User: The target is UPF0145 protein BJF95_09690, from the Rhizobium/Agrobacterium group.

Target sequence: MILTTSIDIPNRKIDRVVSIVANEVAIGLNIFKDIANNWRGFIGGRSSTSEKALKEARNACLEGLKHEAAEAGANAVIAVNVNYSQISTTGSGDILFIAATGTAVVLQEQ

Starting nanobody, numbered sequentially rather than by an antibody scheme: QVQLVESGGGLVQPGGSLRLSCAASGFAIYAVAMGWYRQAPGKQRELVARFRDVFPPEYADSVKGRFTISGDNAKNTVYLQMNSLKPEDTAVYYCNANPNQFADPYRGYGYWGQGTQVTVSS

Predicted structure:
Amino acid sequence: MILTTSIDIPNRKIDRVVSIVANEVAIGLNIFKDIANNWRGFIGGRSSTSEKALKEARNACLEGLKHEAAEAGANAVIAVNVNYSQISTTGSGDILFIAATGTAVVLQEQ
Amino acid sequence: QVQLVESGGGLVQPGGSLRLSCAASGFAIYAVAMGWYRQAPGKQRELVARFRDVFPPEYADSVKGRFTISGDNAKNTVYLQMNSLKPEDTAVYYCNANPNQFADPYRGYGYWGQGTQVTVSS
């Protein structure tokens, strides 16, 4: 399934708009504890652990977006937007919150 | 490639204990909703417990106080500790991973393991 931040897909006509689709991922910043410490200690480089964890969270968020679009009967999602937020809690730690939205569509057959 | 491998099932007497494991690959368990479901012969698959990293665990009423779900992010594995087992707990137990953490757990969407048999007999 095609996901794009664009409102268009080259050489593909939109047959119909189905719905708005969204998915969210919440992960605890305790997973990123070593990531934050490594970045403070390593100027000019990224830890492979932090890169992997951010990619995993983003990929899970986008995977759920595809799933919601497919369940709605769509074959593509356009105007995809991904937002990252940090939420402070009164409890045991902060949360990284990832939200993805898009417009689920049916692309015309080529 | 997403893969879920259940283990730890078996035959146990009433009142006994088992610990089920679900080893996940292809995604991180802290980024999804992990769940244990069970299906007895001739019955519909039902939710047993749900694990989401930043939320309290959820349990079916029939297992509250007896079962505990937990996760180990380093091993990418989810566990179901089953205590005070009853003949009614006899079923195939399935691990599920849902990339939509906020979906209705009774919808049963996502990726499924092959299941592990739990038999509680006198």

Expert: Every structure and outcome here is a computed prediction, not a laboratory measurement.

User: Is a candidate with Phe102Tyr, Gly110Glu and Tyr111Lys, all in the nanobody's CDR3, predicted to bind better or worse than the starting design?

Expert: Much worse; predicted binding drops sharply. Originally, Phe102 rests against target Glu24 and Phe97, Gly110 grazes target His67, and Tyr111 hydrogen-bonds to target Glu63. The candidate has no reliable pose, and no single change can be blamed. The starting design remains the current lead.

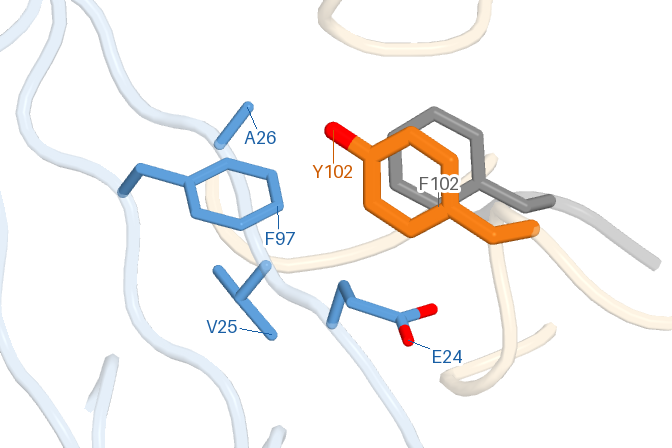
Phe102Tyr overlaid on the earlier pose near target Glu24 and Phe97, with the old side chain gray, the new one orange and target residues blue. Each close-up shows one of several predicted models, with close polar atoms joined by dashes; the text goes by what most predictions agree on, which may be fewer bonds.

User: Does combining Phe27Tyr in CDR1, Asp53Glu in CDR2 and Arg107Lys in CDR3 leave less predicted affinity?

Expert: No, it is predicted to retain about the same. Phe27 only brushes target Glu56, whereas Tyr27 lies against target Glu63. Position 53 stays in faint contact with target Ile31. Lys107 loses the arginine's salt bridge to target Glu68, so that bridge may be dispensable, or its loss offset. None of these changes is kept.

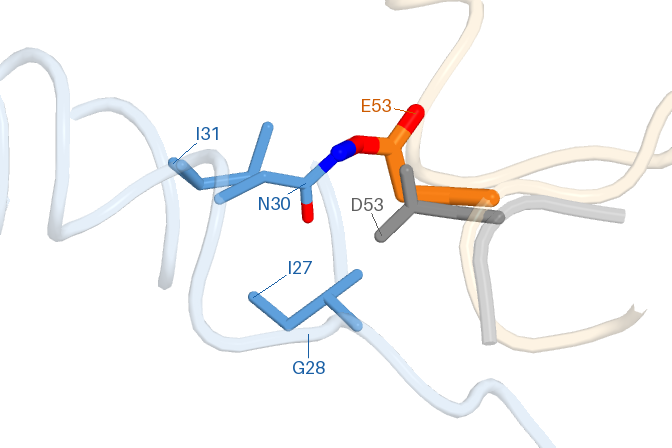
Asp53Glu beside target Gly28, Asn30 and Ile31.

User: With Tyr30Phe in CDR1, is modelled binding tighter or looser?

Expert: Neither; modelled binding is about equal, so Tyr30 stays. Both rings sit against target Ile31 and Ala53, and phenylalanine also reaches target Ile27. This greasy patch seems to have little use for the hydroxyl.

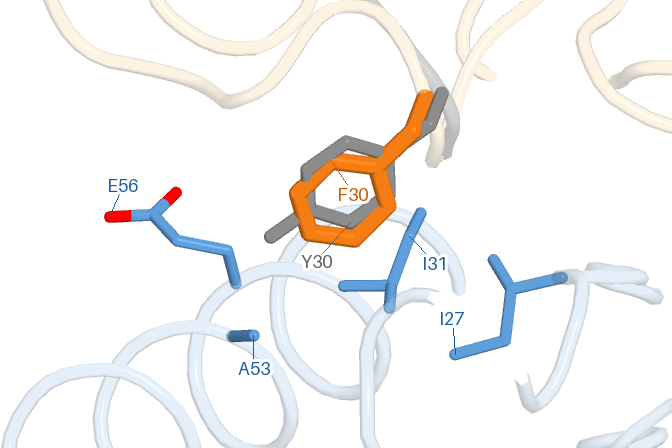
Tyr30Phe among target Ile27, Ile31 and Ala53.

User: Is Ala31Val in CDR1, with Asp53Ser and CDR3's Pro105Ser, predicted to be better, worse or the same?

Expert: The same, by prediction. Val31 presses against target Val25, Glu56, Ala57 and Ala60, which alanine only skims, and binder Ala28 gains a backbone hydrogen bond to target Glu56. Position 53 remains peripheral, and 105 has no lasting contact either way. The added contacts bring no net benefit, so the current lead stands.

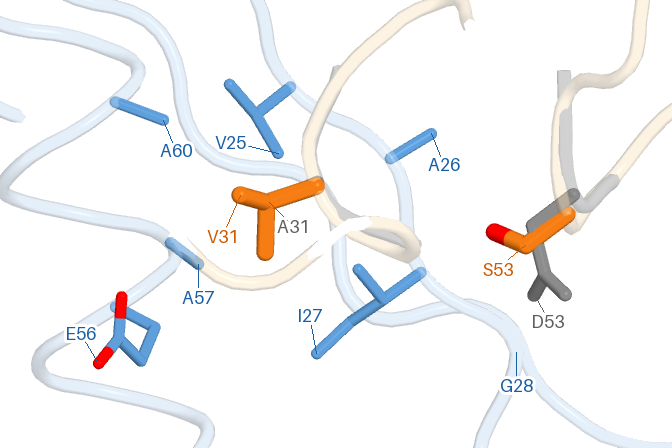
Ala31Val and Asp53Ser near target Val25, Ile27, Glu56 and Ala57.

User: Would Asp53Lys alone tighten or loosen the predicted grip?

Expert: Loosen it greatly, with no dependable pose predicted. Asp53 only grazes target Gly28, Asn30 and Ile31, so lost contacts hardly explain this. Since glutamate and serine are tolerated in combinations, I infer that a long, positive side chain suits this spot poorly. Asp53 stays.

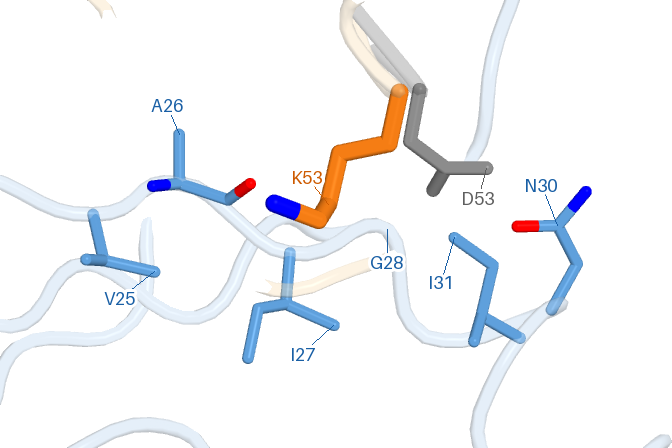
Asp53Lys near target Gly28, Asn30 and Ile31.

User: Should I expect better or worse binding from Pro99Asn, Phe102Asn and Tyr111Lys together in CDR3?

Expert: Far worse predicted binding, so they are dropped. In the current lead, Pro99 contacts target Glu63 and Gly64, and its backbone hydrogen-bonds to target Asn23. Swapping it and two aromatic contact residues for polar ones plausibly removes too much packing, though no convincing pose emerges to show it. Tyr111Lys appears in both candidates that lose their pose after CDR3 changes, but never alone.

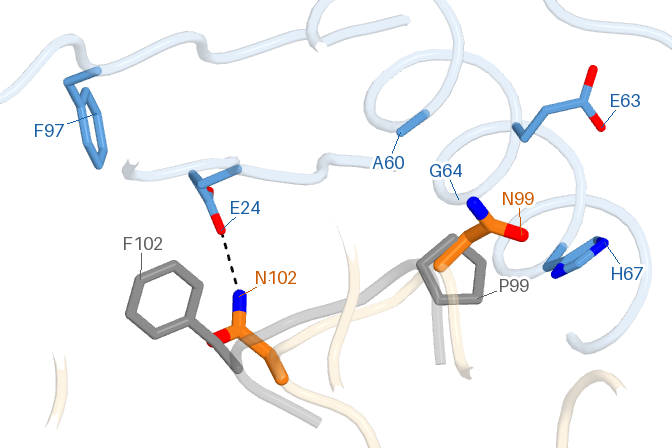
Pro99Asn and Phe102Asn with target Glu24, Glu63, Gly64 and Phe97.

User: Does Pro99Phe alone retain less predicted affinity?

Expert: No, it is predicted to hold much more. Phe99 keeps the backbone hydrogen bond to target Asn23 and lies on target Ala60 and Glu63, where proline meets Glu63 and Gly64. Binder Tyr111 also settles against target His67. Small residues on that target helix probably leave room for a broad ring to bury more surface. This becomes the current lead.

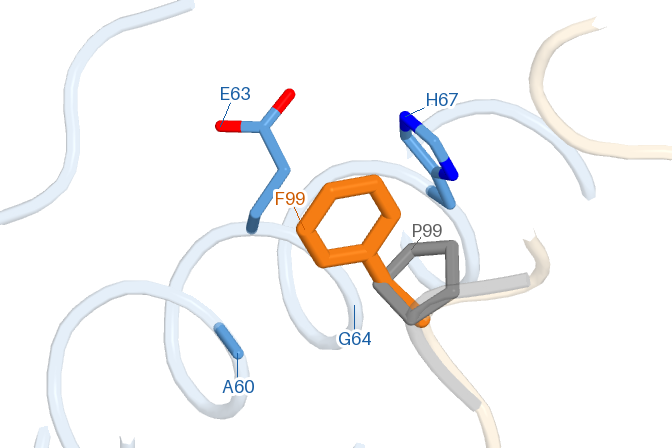
Pro99Phe beside target Ala60, Glu63, Gly64 and His67.

User: Does Phe102Leu make the modelled binding tighter or looser?

Expert: Neither; it is modelled to bind about as well. Phe102 leans on Glu24 in a target strand, while leucine barely reaches it. A smaller hydrophobic side chain apparently suffices, but Phe102 is retained.

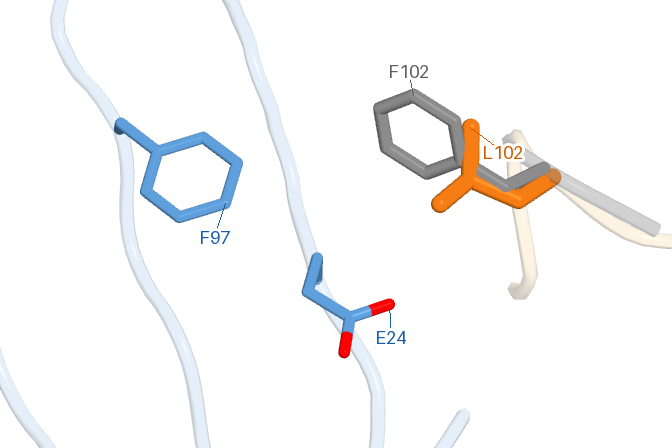
Phe102Leu near target Glu24 and Phe97.

User: Is Tyr109Phe in CDR3 better, worse or the same in the predictions?

Expert: The same predicted binding. Tyr109 hydrogen-bonds to target Glu68; without the hydroxyl, the ring rests on target His67 and Glu71 instead. Packing may compensate for the lost bond. The current lead is unchanged.

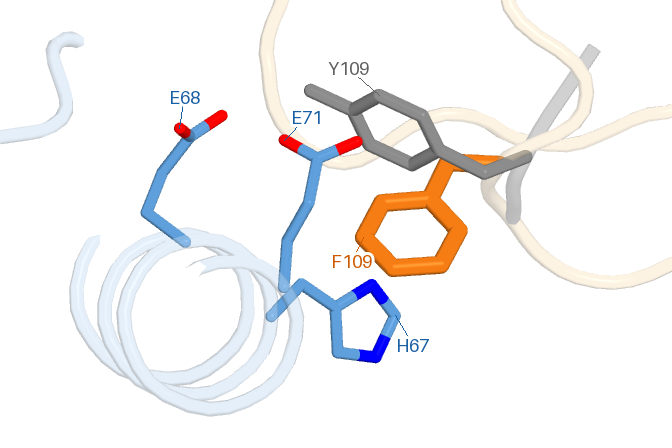
Tyr109Phe alongside target His67, Glu68 and Glu71.

User: Would Asn100Arg in CDR3 tighten or loosen the computed grip?

Expert: Tighten it, in the prediction. Asn100 offers a hydrogen bond to target Glu68. Arginine stretches along target Gly64, His67 and Glu68 and forms salt bridges with Glu68 and Glu71. Its length and positive charge seem well matched to this acidic stretch of helix. Binder Ala28 also gains a backbone hydrogen bond to target Glu56. Arg100 joins Phe99 in the current lead.

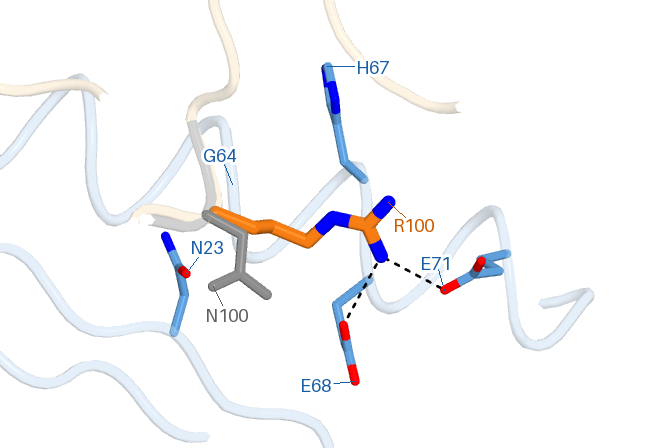
Asn100Arg with target Gly64, His67, Glu68 and Glu71.

User: Is Arg100Gly expected to bind better or worse?

Expert: Worse; predicted binding drops. Glycine merely brushes target Asn23, giving up the arginine's salt bridges and helix packing, which is the likely cost. Binder Asp53 also loses a hydrogen bond to the backbone of target Gly28. Arg100 stays.

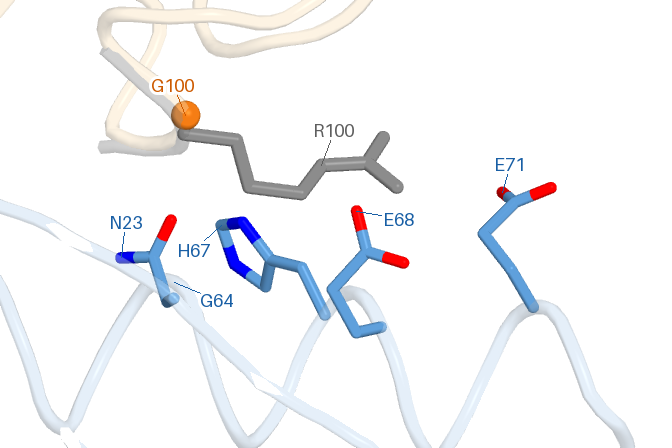
Arg100Gly near target Asn23, Glu68 and Glu71.

User: Does a candidate with Asp53Asn, Gln101Met in CDR3 and Tyr109Phe retain less predicted affinity?

Expert: No, it holds more, as computed. Gln101 touches target Val25 and hydrogen-bonds to the backbone of target Ala26; methionine packs against both. Asn53 loses the aspartate's bond to target Gly28, and Phe109 has only slight contact with target Glu71. Methionine may suit the nonpolar strand residues, but its contribution is not isolated. All three changes enter the current lead.

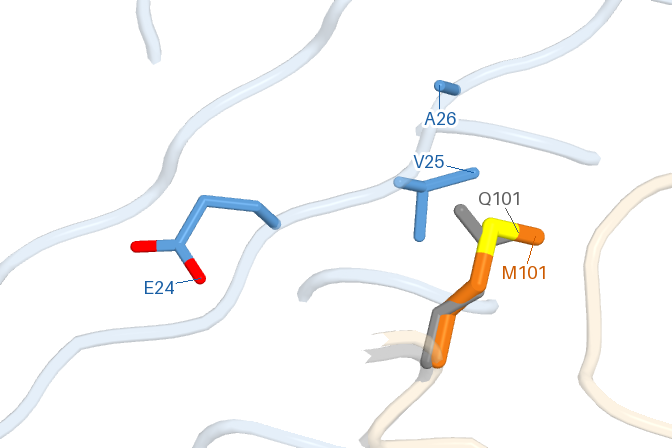
Gln101Met against target Glu24, Val25 and Ala26.

User: With Ala31Met, Asn53Arg and Met101Trp, is predicted binding tighter or looser?

Expert: Far looser, and no trustworthy pose is predicted. In the current lead, Ala31 sits lightly between the target's strand and helix, Asn53 skims target Ile27, Gly28 and Ile31, and Met101 covers target Val25 and Ala26. All three grow, so crowding is plausible. Arg53 also echoes the earlier lysine, though the blame cannot be divided. None is kept.

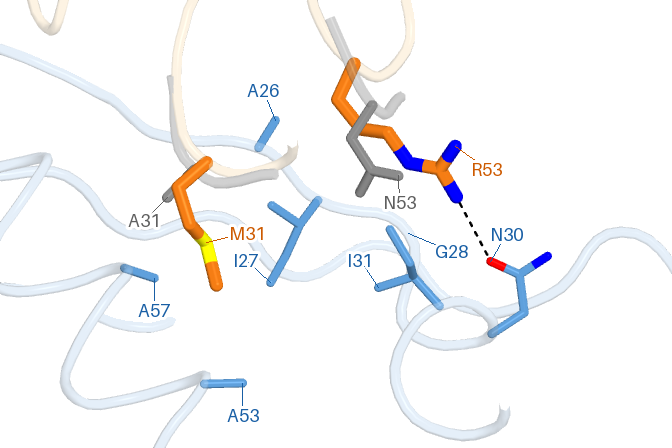
Ala31Met and Asn53Arg near target Ile27, Gly28, Ile31 and Ala57.

User: Is Tyr30Leu with Phe99Tyr and Tyr111Leu predicted to be better, worse or the same?

Expert: Worse, by prediction. Leu30 keeps target Ile27 and Ile31 but loses Ala53 and Glu56. Leu111 gives up the tyrosine's hydrogen bond to target Glu63 and its packing on His67. Tyr99 preserves the phenylalanine's contacts and adds target His67. Binder Ala31 gains packing on target Ala57, while Ala28 loses its backbone bond. The two leucines are the likelier cause, though neither is tested alone. The current lead holds.

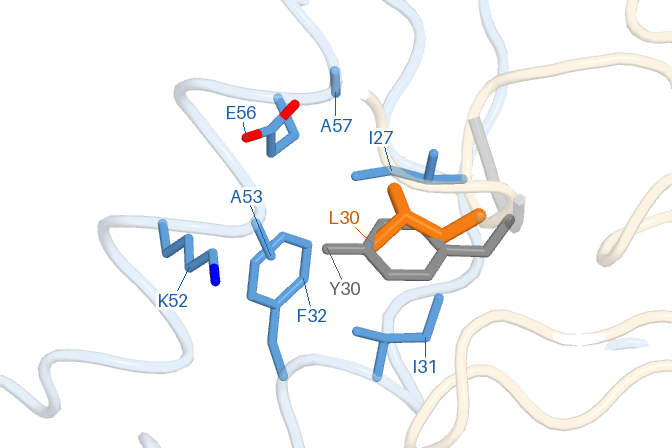
Tyr30Leu among target Ile27, Ile31, Ala53 and Glu56.

User: Would Asn53Ser, Arg100Asn and Met101Gln tighten or loosen the modelled grip?

Expert: Loosen it, in the model, so they are set aside. Asn100 hydrogen-bonds to target Glu68 but lacks the salt bridges and helix packing. Gln101 recovers its bond to target Ala26, Ser53 stays marginal, and binder Ala28 loses its backbone bond. Losing arginine probably matters, given the earlier direct comparison with asparagine.

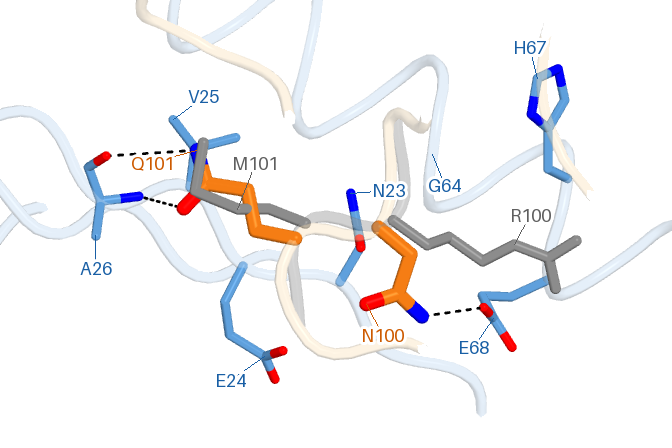
Arg100Asn and Met101Gln with target Val25, Ala26, His67 and Glu68.

User: Is Arg100Thr alone predicted to bind better or worse?

Expert: Much worse in predicted binding. Threonine touches and hydrogen-bonds to target Glu68 but forms no salt bridges, and binder Phe102 loses its packing on target Phe97. Binder Met101 gains a backbone bond to target Asn23 and Phe109 meets target His67, without making up the loss. The contacts do not explain why the drop is larger than with glycine. Arg100 remains.

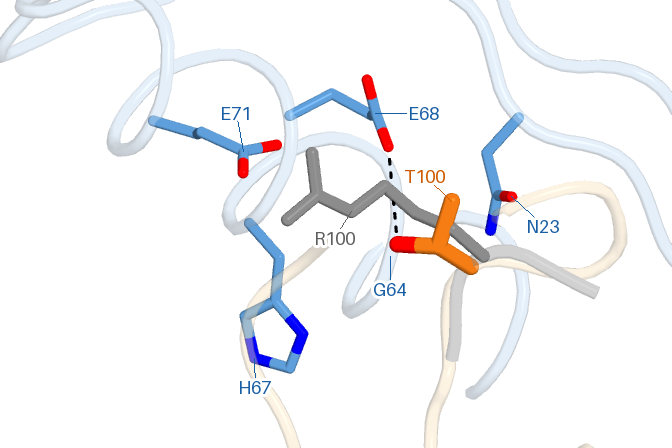
Arg100Thr near target Gly64, His67, Glu68 and Glu71.

User: Do Ala31Gly, Phe99Ile and Arg100Ile together leave less predicted affinity?

Expert: Yes, far less is predicted, with no credible pose. They remove Ala31's light contacts, the ring on target Ala60 and Glu63, and the charge facing target Glu68 and Glu71. Losing Phe99 and Arg100, each favorable when introduced alone, probably accounts for much of it. The current lead stays.

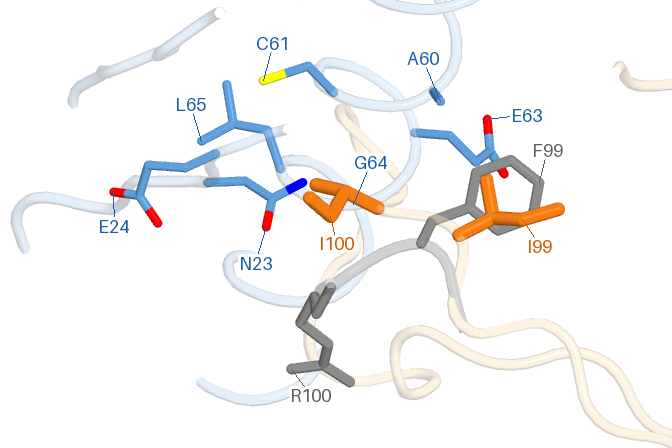
Arg100Ile and Phe99Ile overlaid on the earlier pose beside target Asn23, Ala60, Glu63 and Gly64.

User: Does Ala31Val alone give tighter or looser predicted binding?

Expert: Neither; predicted binding is about level. Valine turns faint contacts with target Glu56, Ala57 and Ala60 into real packing, but binder Tyr30 loses its packing on Glu56. The two effects may cancel, and Ala31 is kept.

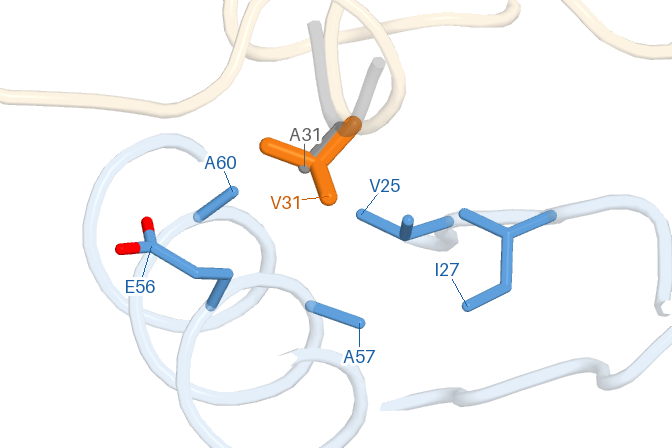
Ala31Val beside target Glu56, Ala57 and Ala60.

User: Which design is best overall, and what does this target want from a binder?

Expert: The best carries Asp53Asn, Pro99Phe, Asn100Arg, Gln101Met and Tyr109Phe. It is predicted to bind far better than the starting design, with a confidently modelled interface.

Its sequence: QVQLVESGGGLVQPGGSLRLSCAASGFAIYAVAMGWYRQAPGKQRELVARFRNVFPPEYADSVKGRFTISGDNAKNTVYLQMNSLKPEDTAVYYCNANFRMFADPYRGFGYWGQGTQVTVSS

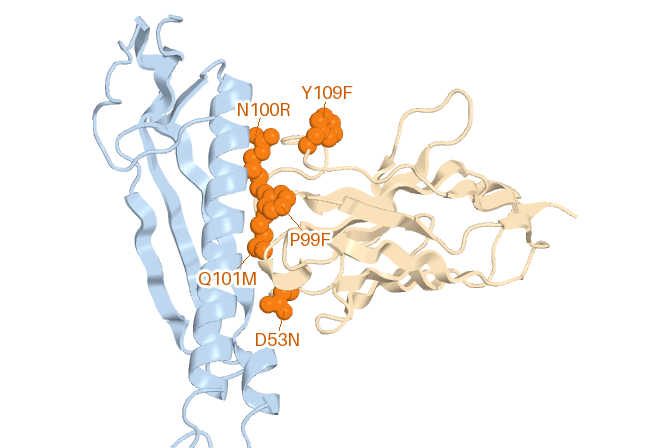
The whole final complex, with the target pale blue, the binder pale orange and side chains that differ from the start as orange spheres.

The predictions favor a CDR3 that spans the target's helix and neighboring strand. The clearest preferences are phenylalanine at binder position 99, over target Ala60 and Glu63, and arginine at 100, reaching target Glu68 and Glu71. Met101 and Phe102 cover the strand around target Val25, although methionine's benefit is seen only in combination and leucine can serve at 102. Tyr111 appears worth keeping for its contacts with target Glu63 and His67.

Outside CDR3, the predictions favor an aromatic ring at binder position 30 against target Ile27 and Ile31, and a small residue, alanine or valine, at 31. Binder Ala28 meets target Glu56 and Val54 rests on target Ala26 and Ile27, but neither is varied. The hydroxyls at binder positions 30 and 109 seem optional.

The predictions argue against long, positive side chains at binder position 53, short or uncharged replacements for Arg100, and stripping several contact rings at once. Extra contacts alone do not guarantee better predicted binding.